Student: Which surface of the type IV pilus assembly protein PilZ from Methylococcaceae does this antibody Fv cover? Here are the sequences.

Target: MLEYDEKRDFIRMQADCKLTFRLADTDIVHEGVCVNISGSGILFEADTPVAVGKALVVCLVPQNKITPPLTAYIETLRCTADAGRYRIAGAIKGIKSE

Starting design: VH: QVQLVESGGGLVKPGGSLRLSCAASGFTLSDSFMNWVRQAPGKGLEWVGRIIKLGDEITTDHAAPVKGRFAISRDDSENTLYLQMNSLKTEDTAVYYCTTEPEYGSVWDYPGMDVWGQGTMVTVSS VL: DIQMTQSPSSLSASVGDRVTITCRAGQSIPEFLNWYQQKPGKAPKLLIYAEDKLQSGVPSRFSGSGSGTDFTLTISSLQREDFATYYCQQYLVGYSFGGGTKVEIK

Modelled complex:
């Protein structure tokens, strides 16, 4: 119940939410910016490309001090280059349990 | 009440084409992940492909055996999912199900094929 | 493709038996595994999602366990309506089903 309430609060957060991500099988962490998020997926920008069909662990860091960071698994569905940055679309698979 | 109804199955010769439809009622396709899953007679389930809407962007993904031959599309105004099957082979003979992963858009924790149609039979034979 | 190996392919059991079905993924898939039940002539029915979460309306005698690569579906006391074929399905990257386990009356 509390977990669902936190997800709804985070979904209501606007674009420009900072995030970090890594391939699920590596420890190398990258930074990005959330462009759009819904219950089904995420669109974010990064300085590094990510291949399609990869599992990522993404940590979304809210700007407010009330909502804790949210970590989720995503599957990469698309990565397009734009002016030296990359737009990455992914399907949200679920919350990484602590 | 939530329903999926497949149609368009039938007998077709190898090399032929067929278009399957999946009409949804009781919910809208807009943010749902939709799938096609098939089952050859007496065999197990095999995922065929999916169509995913992320914001305004549509993405499709297909299993290797059908990639390049099958194409999934949707018509949100008709609340209908389609499977275009080209260059059909005898190994494509199966019951074809459409499925959805409900509750997308409300909670992230429930990815599963919760709603299934009753299936439509496709037979590819000389 | 993440290969899913399901065992056994079939088993015979009596009403009241504890039944265990296993599923192994070719790579780690944390908890991103579903279980489905299919009766002859019917579409599959979702039983368990996210490894151990019971779908609404599914009896509590069904349970899922495991993580990573090894997963188990357990039926604690088999009922007559549980004679069916069971499939696991991973959803971490793409989707793939196990080969199925047919549960038959002994």
């Amino acid at each position: 119940m509390l977990e669902y309430d936190e997800k709804r609060d985070f979904i209501r957060m606007q674009a420009d939410c900072k995030l970090t991500f890594r391939l699920a099988d590596t420890d190398i962490v990258h930074e990005g910016v959330c462009v759009n998020i819904s219950g089904s997926g995420i669109l974010f920008e990064a300085d590094t490309p990510v291949a399609v069909g990869k599992a990522l662990v993404v940590c979304l860091v809210p700007q407010n001090k009330i909502t804790p960071p949210l970590t989720a698994y995503i599957e990469t569905l698309r990565c397009t280059a734009d002016a030296g940055r990359y737009r990455i679309a992914g399907a949200i698979k679920g919350i990484k349990s602590e | 009440q939530v329903q999926l109804v497949e149609s368009g199955g039938g007998l077709v010769k190898p090399g032929g084409s067929l278009r399957l439809s999946c009409a949804a009622s009781g919910f809208t396709l807009s943010d749902s992940f939709m799938n096609w899953v098939r089952q050859a007679p007496g065999k197990g389930l095999e995922w065929v492909g999916r169509i995913i809407k992320l914001g305004d962007e549509i993405t499709t993904d297909h299993a290797a055996p059908v990639k390049g031959r099958f194409a999934i599309s949707r018509d949100d105004s008709e609340n209908t999912l389609y499977l275009q099957m080209n260059s059909l082979k005898t190994e494509d003979t199966a019951v074809y199900y459409c499925t959805t992963e409900p509750e997308y858009g409300s909670v992230w924790d429930y990815p599963g094929m919760d709603v299934w149609g009753q299936g439509t039979m496709v037979t590819v034979s000389s | 493709d993440i290969q899913m190996t399901q065992s056994p392919s079939s088993l015979s059991a009596s009403v009241g038996d504890r039944v265990t079905i296993t599923c192994r993924a070719g790579q780690s898939i944390p908890e991103f595994l579903n279980w489905y039940q299919q009766k002859p002539g019917k579409a599959p029915k979702l039983l368990i999602y996210a490894e151990d979460k019971l779908q609404s309306g599914v009896p509590s005698r069904f349970s899922g366990s495991g993580s990573g690569t090894d997963f188990t579906l357990t039926i604690s006391s088999l009922q007559r309506e549980d004679f069916a074929t069971y499939y696991c399905q991973q959803y971490l990257v793409g989707y793939s089903f196990g080969g199925g386990t047919k549960v038959e009356i002994k």

Tutor: It covers a face of strands, a neighboring loop and a helical stretch near the N-terminus. Numbering is sequential along each chain; antibody residues are marked VH or VL, and the rest are the target's. VH lies against Gly39, Ser40, Leu77 and Arg78, while VL meets Ala55, Tyr73 and Lys93. All structures and binding changes here are computational predictions, unconfirmed by measurement.

Student: What does VL Val93→Leu do in CDR-L3?

Tutor: Predicted affinity is essentially unchanged. Valine rests against Gly53 and Ala55; leucine keeps Ala55 and trades Gly53 for Lys54 and Glu75. A somewhat longer hydrocarbon seems acceptable, but the starting design remains the running best.

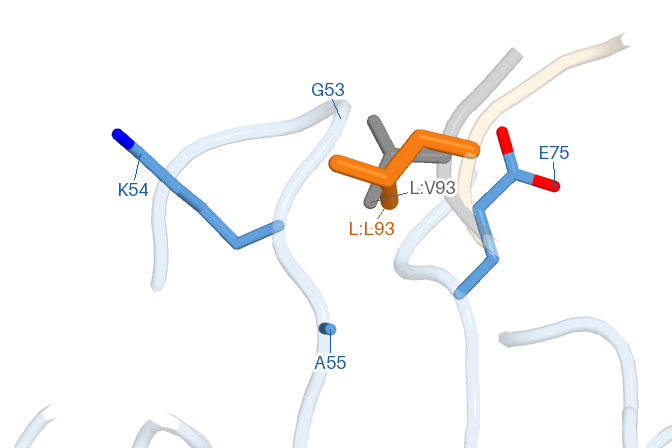
VL Val93→Leu beside Gly53, Lys54, Ala55 and Glu75, with the old side chain gray, the new one orange and target residues blue. Throughout, dashed lines are the polar contacts of just the one model drawn; the text counts only contacts that most of the models share.

Student: And next door, VL Leu92→Met?

Tutor: That candidate is inferior by the score. Leucine sits on Ala55, while methionine also reaches Tyr73 and Lys93. The wider reach does not pay, perhaps because branched leucine fits better than a flexible chain.

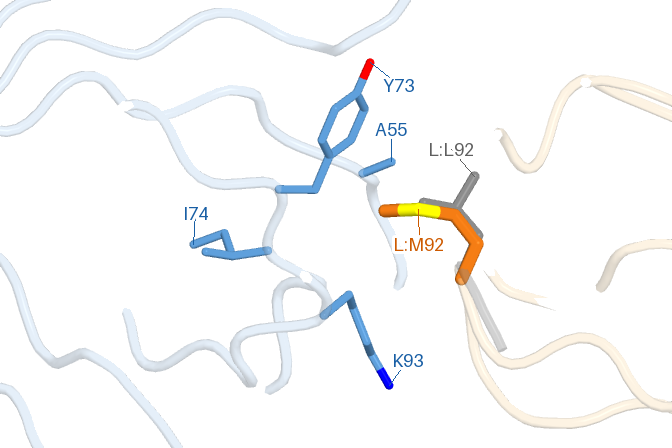
VL Leu92→Met with Ala55, Tyr73, Ile74 and Lys93.

Student: How about VL Val93→Asn?

Tutor: Predicted affinity decreases sharply. Valine's contacts with Gly53 and Ala55 give way to a complex that cannot be modelled reliably. A polar amide may suit this small nonpolar patch poorly.

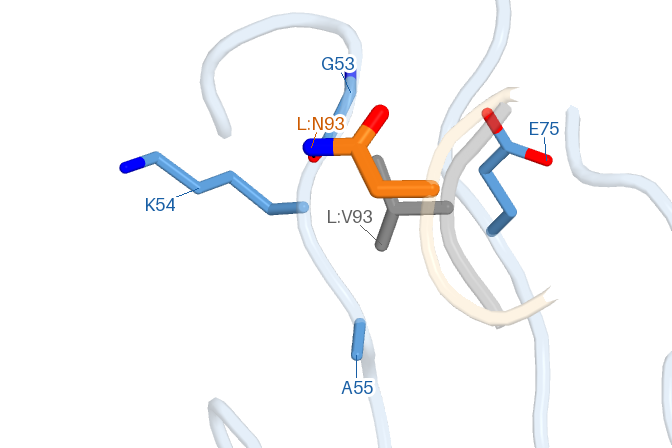
VL Val93→Asn with Gly53, Lys54, Ala55 and Glu75.

Student: What happens with VL Phe32→Val in CDR-L1?

Tutor: It brings a predicted loss. The ring spans Tyr73, Lys93 and Gly94, whereas valine no longer reaches Gly94. Glycine leaves its backbone exposed, and a broad, flat side chain probably covers it better.

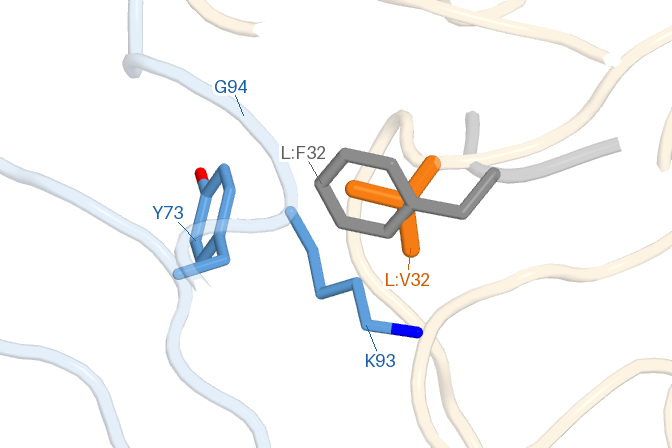
VL Phe32→Val with Tyr73, Lys93 and Gly94.

Student: And VH Ser106→Tyr in CDR-H3?

Tutor: The prediction is about level. Serine has no lasting target contact, and tyrosine only grazes Tyr4, so the added ring seems to find little to hold.

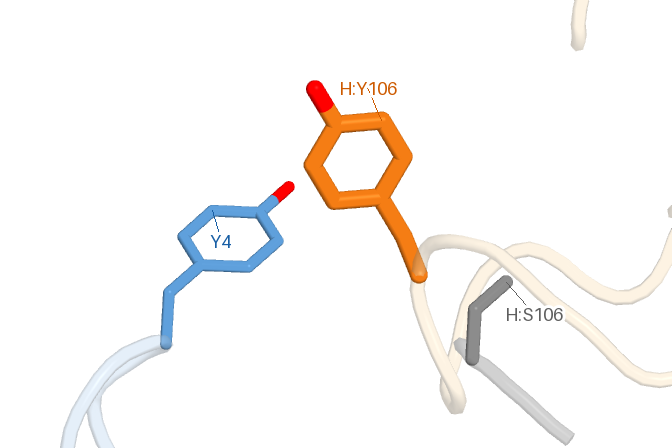
VH Ser106→Tyr near Tyr4, with the old binder overlaid on the new pose.

Student: What about VL Leu92→Arg?

Tutor: It comes out far behind in the prediction. Leucine lies against Ala55, but with arginine no dependable binding arrangement emerges. A long, charged side chain plausibly fits badly on a spot that offers a methyl group.

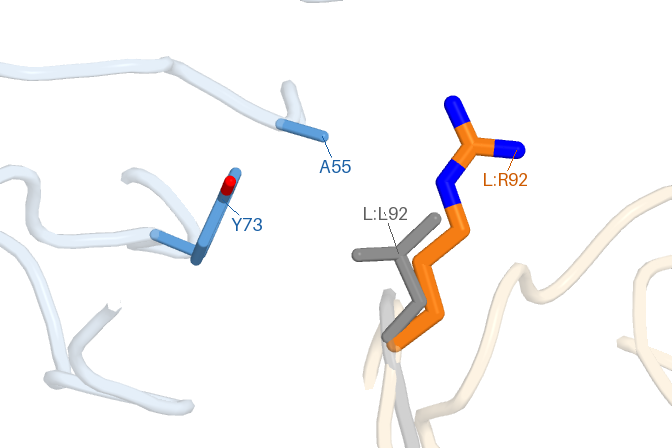
VL Leu92→Arg with Ala55 and Tyr73.

Student: How does VL Tyr91→Gln fare in CDR-L3?

Tutor: Predicted affinity holds about steady. Glutamine gives up tyrosine's packing against Lys93 but keeps the hydrogen bond to it, which comes from the antibody's backbone. VH Tyr110 picks up Gly94, while VH Leu54 loses Gly41 and VH Trp108 loses Leu70 and Ile95. The ring itself appears dispensable.

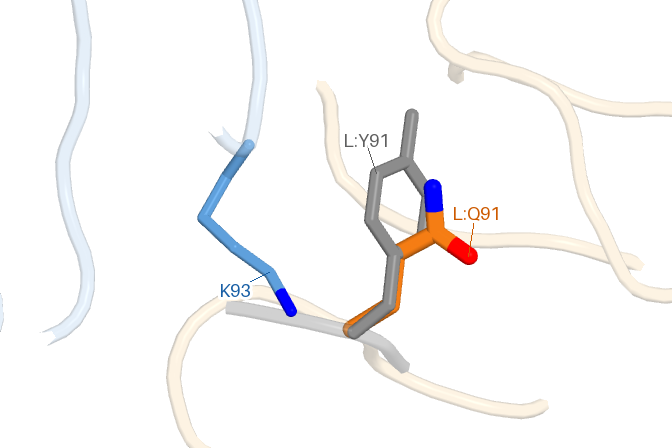
VL Tyr91→Gln with Lys93.

Student: And VH Asp109→Ile in CDR-H3?

Tutor: There is no clear predicted change. Aspartate forms a salt bridge with Lys7; isoleucine merely brushes Gly39 and Ile92, and VH Trp108 loses Leu70 and Ile95. The bridge may be worth little, as is common when water competes for the charges.

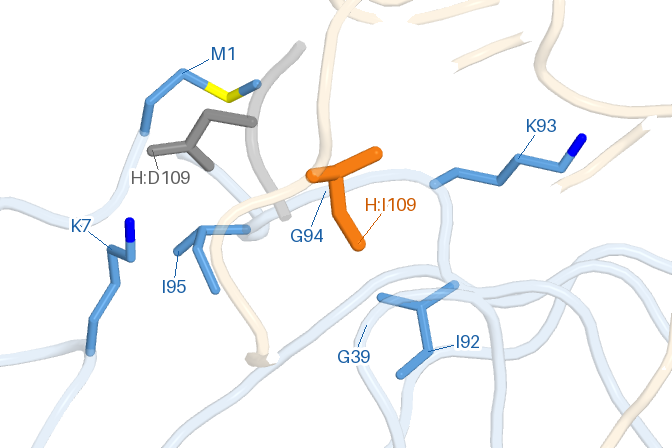
VH Asp109→Ile with Lys7, Gly39, Ile92 and nearby target residues.

Student: What about VH Asp109→Val?

Tutor: It is roughly tied by the score. The Lys7 bridge disappears and valine makes no consistent contact in its place, further suggesting that the charge is expendable.

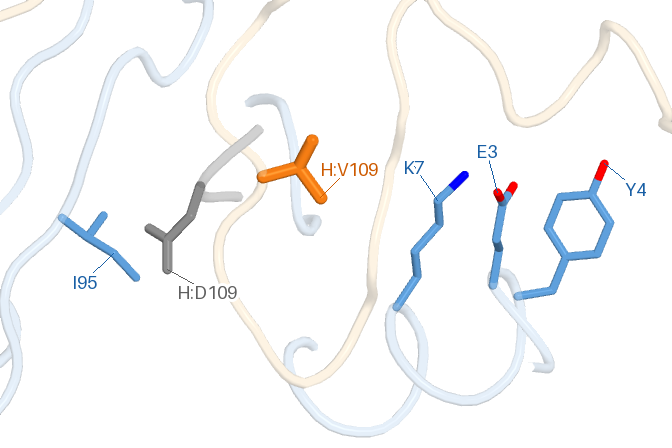
VH Asp109→Val with Glu3, Tyr4, Lys7 and Ile95.

Student: What does VL Leu92→Ser do?

Tutor: It gives a large predicted loss. Serine abandons Ala55 and only skims Glu75 and Lys93. The antibody shifts: VH Val107 gains Lys7, but VL Pro30 leaves Tyr73 and VL Val93 leaves Ala55. Leucine's nonpolar bulk probably helps seat the surrounding loops.

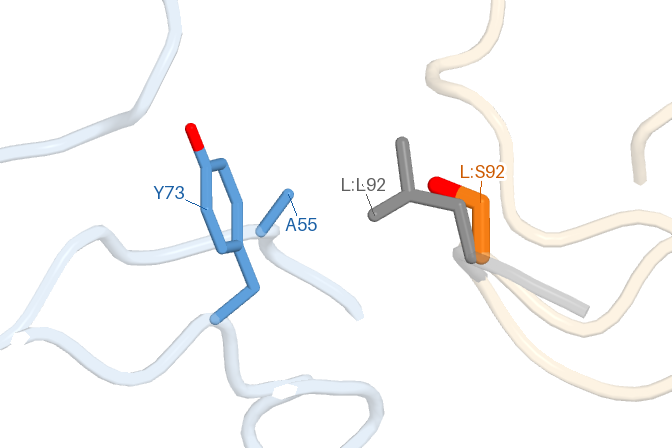
VL Leu92→Ser with Ala55 and Tyr73.

Student: And VL Tyr91→Pro?

Tutor: Predicted affinity decreases steeply. The backbone hydrogen bond to Lys93 survives, while the packing on Lys93 goes and VH Trp108 loses Leu70. Glutamine loses those too, so the contacts do not explain the difference. Proline's constrained backbone may distort the loop.

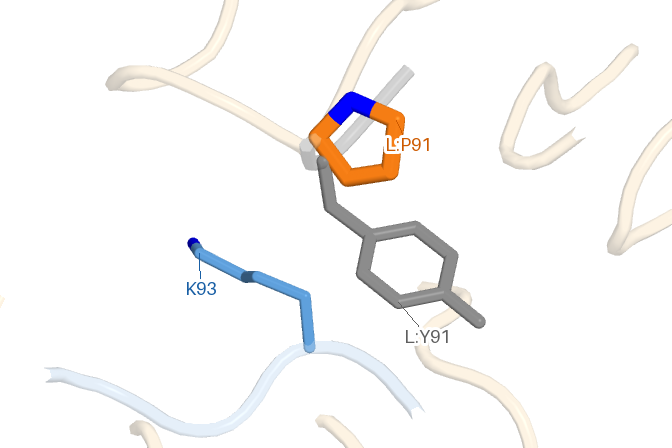
VL Tyr91→Pro with Lys93.

Student: How about VH Ser32→Tyr in CDR-H1?

Tutor: It comes out ahead in the prediction and becomes the running best. Neither serine nor tyrosine touches the target consistently, but the pose moves. VH Leu54 exchanges Gly41 for Leu77, VH Glu103 meets Ser40, and VH Trp108 loses Leu70. The effect is presumably indirect, perhaps through how the ring supports neighboring loops.

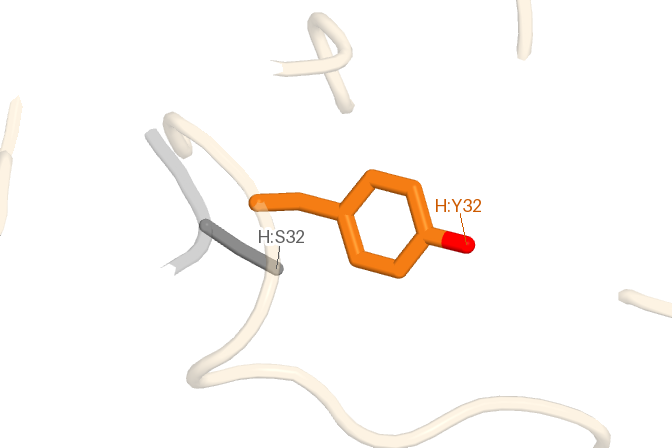
VH Ser32→Tyr, with no target residue near enough to draw.

Student: With VH Tyr32 carried forward, what does VL Val93→His do?

Tutor: That candidate is far inferior by the score. Histidine stays on Gly53, hydrogen-bonds to its backbone and reaches Glu75, but gives up valine's contact with Ala55. As the pose shifts, VH Leu54 regains Gly41, VL Tyr91 packs against Lys93, and VH Glu103 leaves Ser40. As with asparagine, a polar group seems a poor substitute for hydrocarbon, even with a new hydrogen bond.

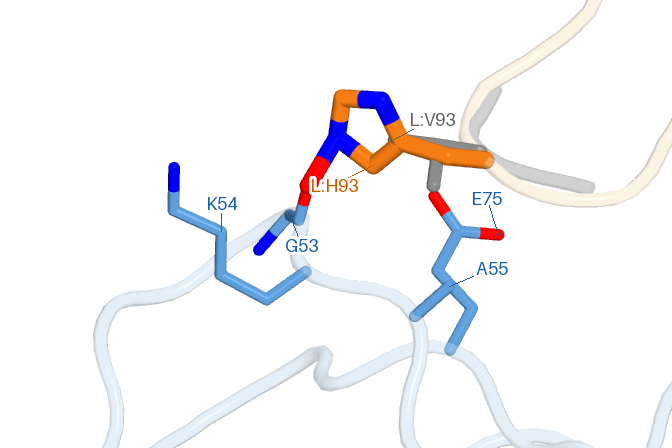
VL Val93→His with Gly53, Lys54, Ala55 and Glu75.

Student: And VH Tyr104→Leu in CDR-H3?

Tutor: Predicted affinity hardly moves, so the running best stays. In that design tyrosine lies against Gly39 and Ile92, while leucine only brushes Gly39. The ring's packing apparently contributes little.

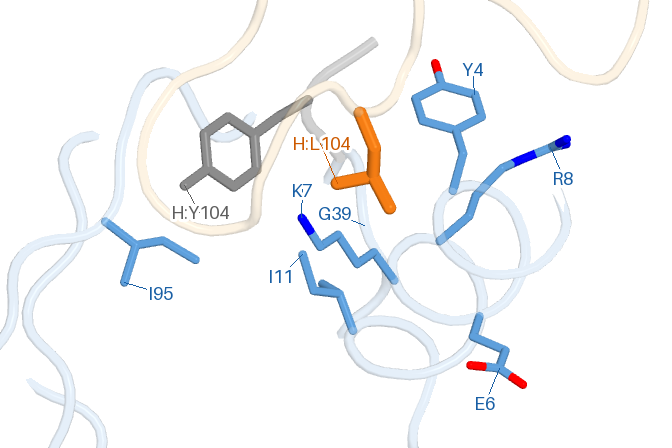
VH Tyr104→Leu with Gly39, Lys7, Ile11 and nearby target residues.

Student: What about VH Asp109→Ser?

Tutor: It yields a predicted gain and becomes the running best. With VH Tyr32 present, aspartate already lacks a steady contact, and serine just grazes Lys7 and Gly39. The pose adjusts: VH Tyr104 meets Ser40 as VH Glu103 leaves it, VH Trp108 gains Gly94, and VL Tyr91 packs against Lys93. A small, neutral residue may let the loop settle. Isoleucine and valine appear only without VH Tyr32, so serine's advantage could depend on that replacement.

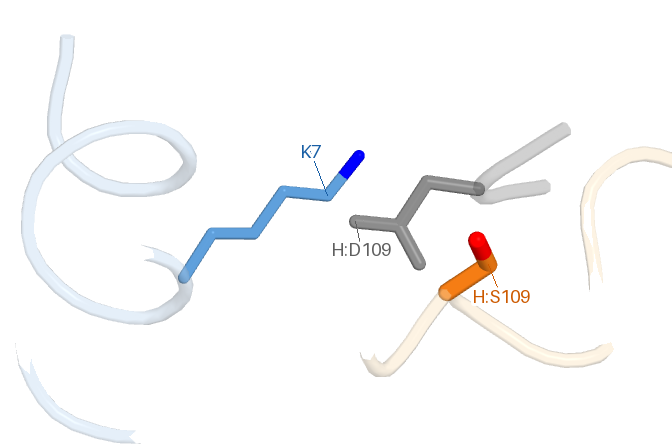
VH Asp109→Ser near Lys7, with the old binder overlaid on the new pose.

Student: Which design is best overall?

Tutor: The one carrying VH Ser32→Tyr/Asp109→Ser, which is superior to the start by the score and has a confidently modelled interface.

Final design: VH: QVQLVESGGGLVKPGGSLRLSCAASGFTLSDYFMNWVRQAPGKGLEWVGRIIKLGDEITTDHAAPVKGRFAISRDDSENTLYLQMNSLKTEDTAVYYCTTEPEYGSVWSYPGMDVWGQGTMVTVSS VL: DIQMTQSPSSLSASVGDRVTITCRAGQSIPEFLNWYQQKPGKAPKLLIYAEDKLQSGVPSRFSGSGSGTDFTLTISSLQREDFATYYCQQYLVGYSFGGGTKVEIK

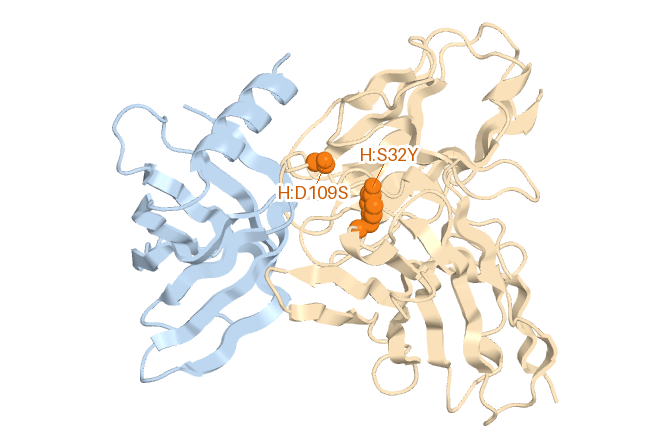
The whole final complex, with the target pale blue, the binder pale orange and side chains differing from the start as orange spheres.

Student: So what does this target want from a binder?

Tutor: The predictions favor nonpolar cover around Ala55, with leucine at VL 92 and valine or leucine at VL 93. They also favor the ring of VL Phe32 across Tyr73, Lys93 and Gly94. The backbones of VL Tyr91 and VL Gly94 hydrogen-bond to Lys93 and Glu75, respectively.

In the final model, VH Trp108 lies against Phe10, Gly39, Ile92, Gly94 and Ile95, while VH Phe33, Ile52 and Leu54 together cover Ser40, Leu77 and Ala91. Salt bridges join VH Arg50 to Glu75 and VH Glu57 to Arg78. No candidate replaces these residues, so their importance is inferred from contacts alone.

The predictions also favor tyrosine at VH 32 and, alongside it, serine at VH 109, both apparently acting through the overall fit. They disfavor polar or charged side chains at VL 92 and 93, methionine at VL 92, shrinking VL Phe32 to valine, and proline at VL 91.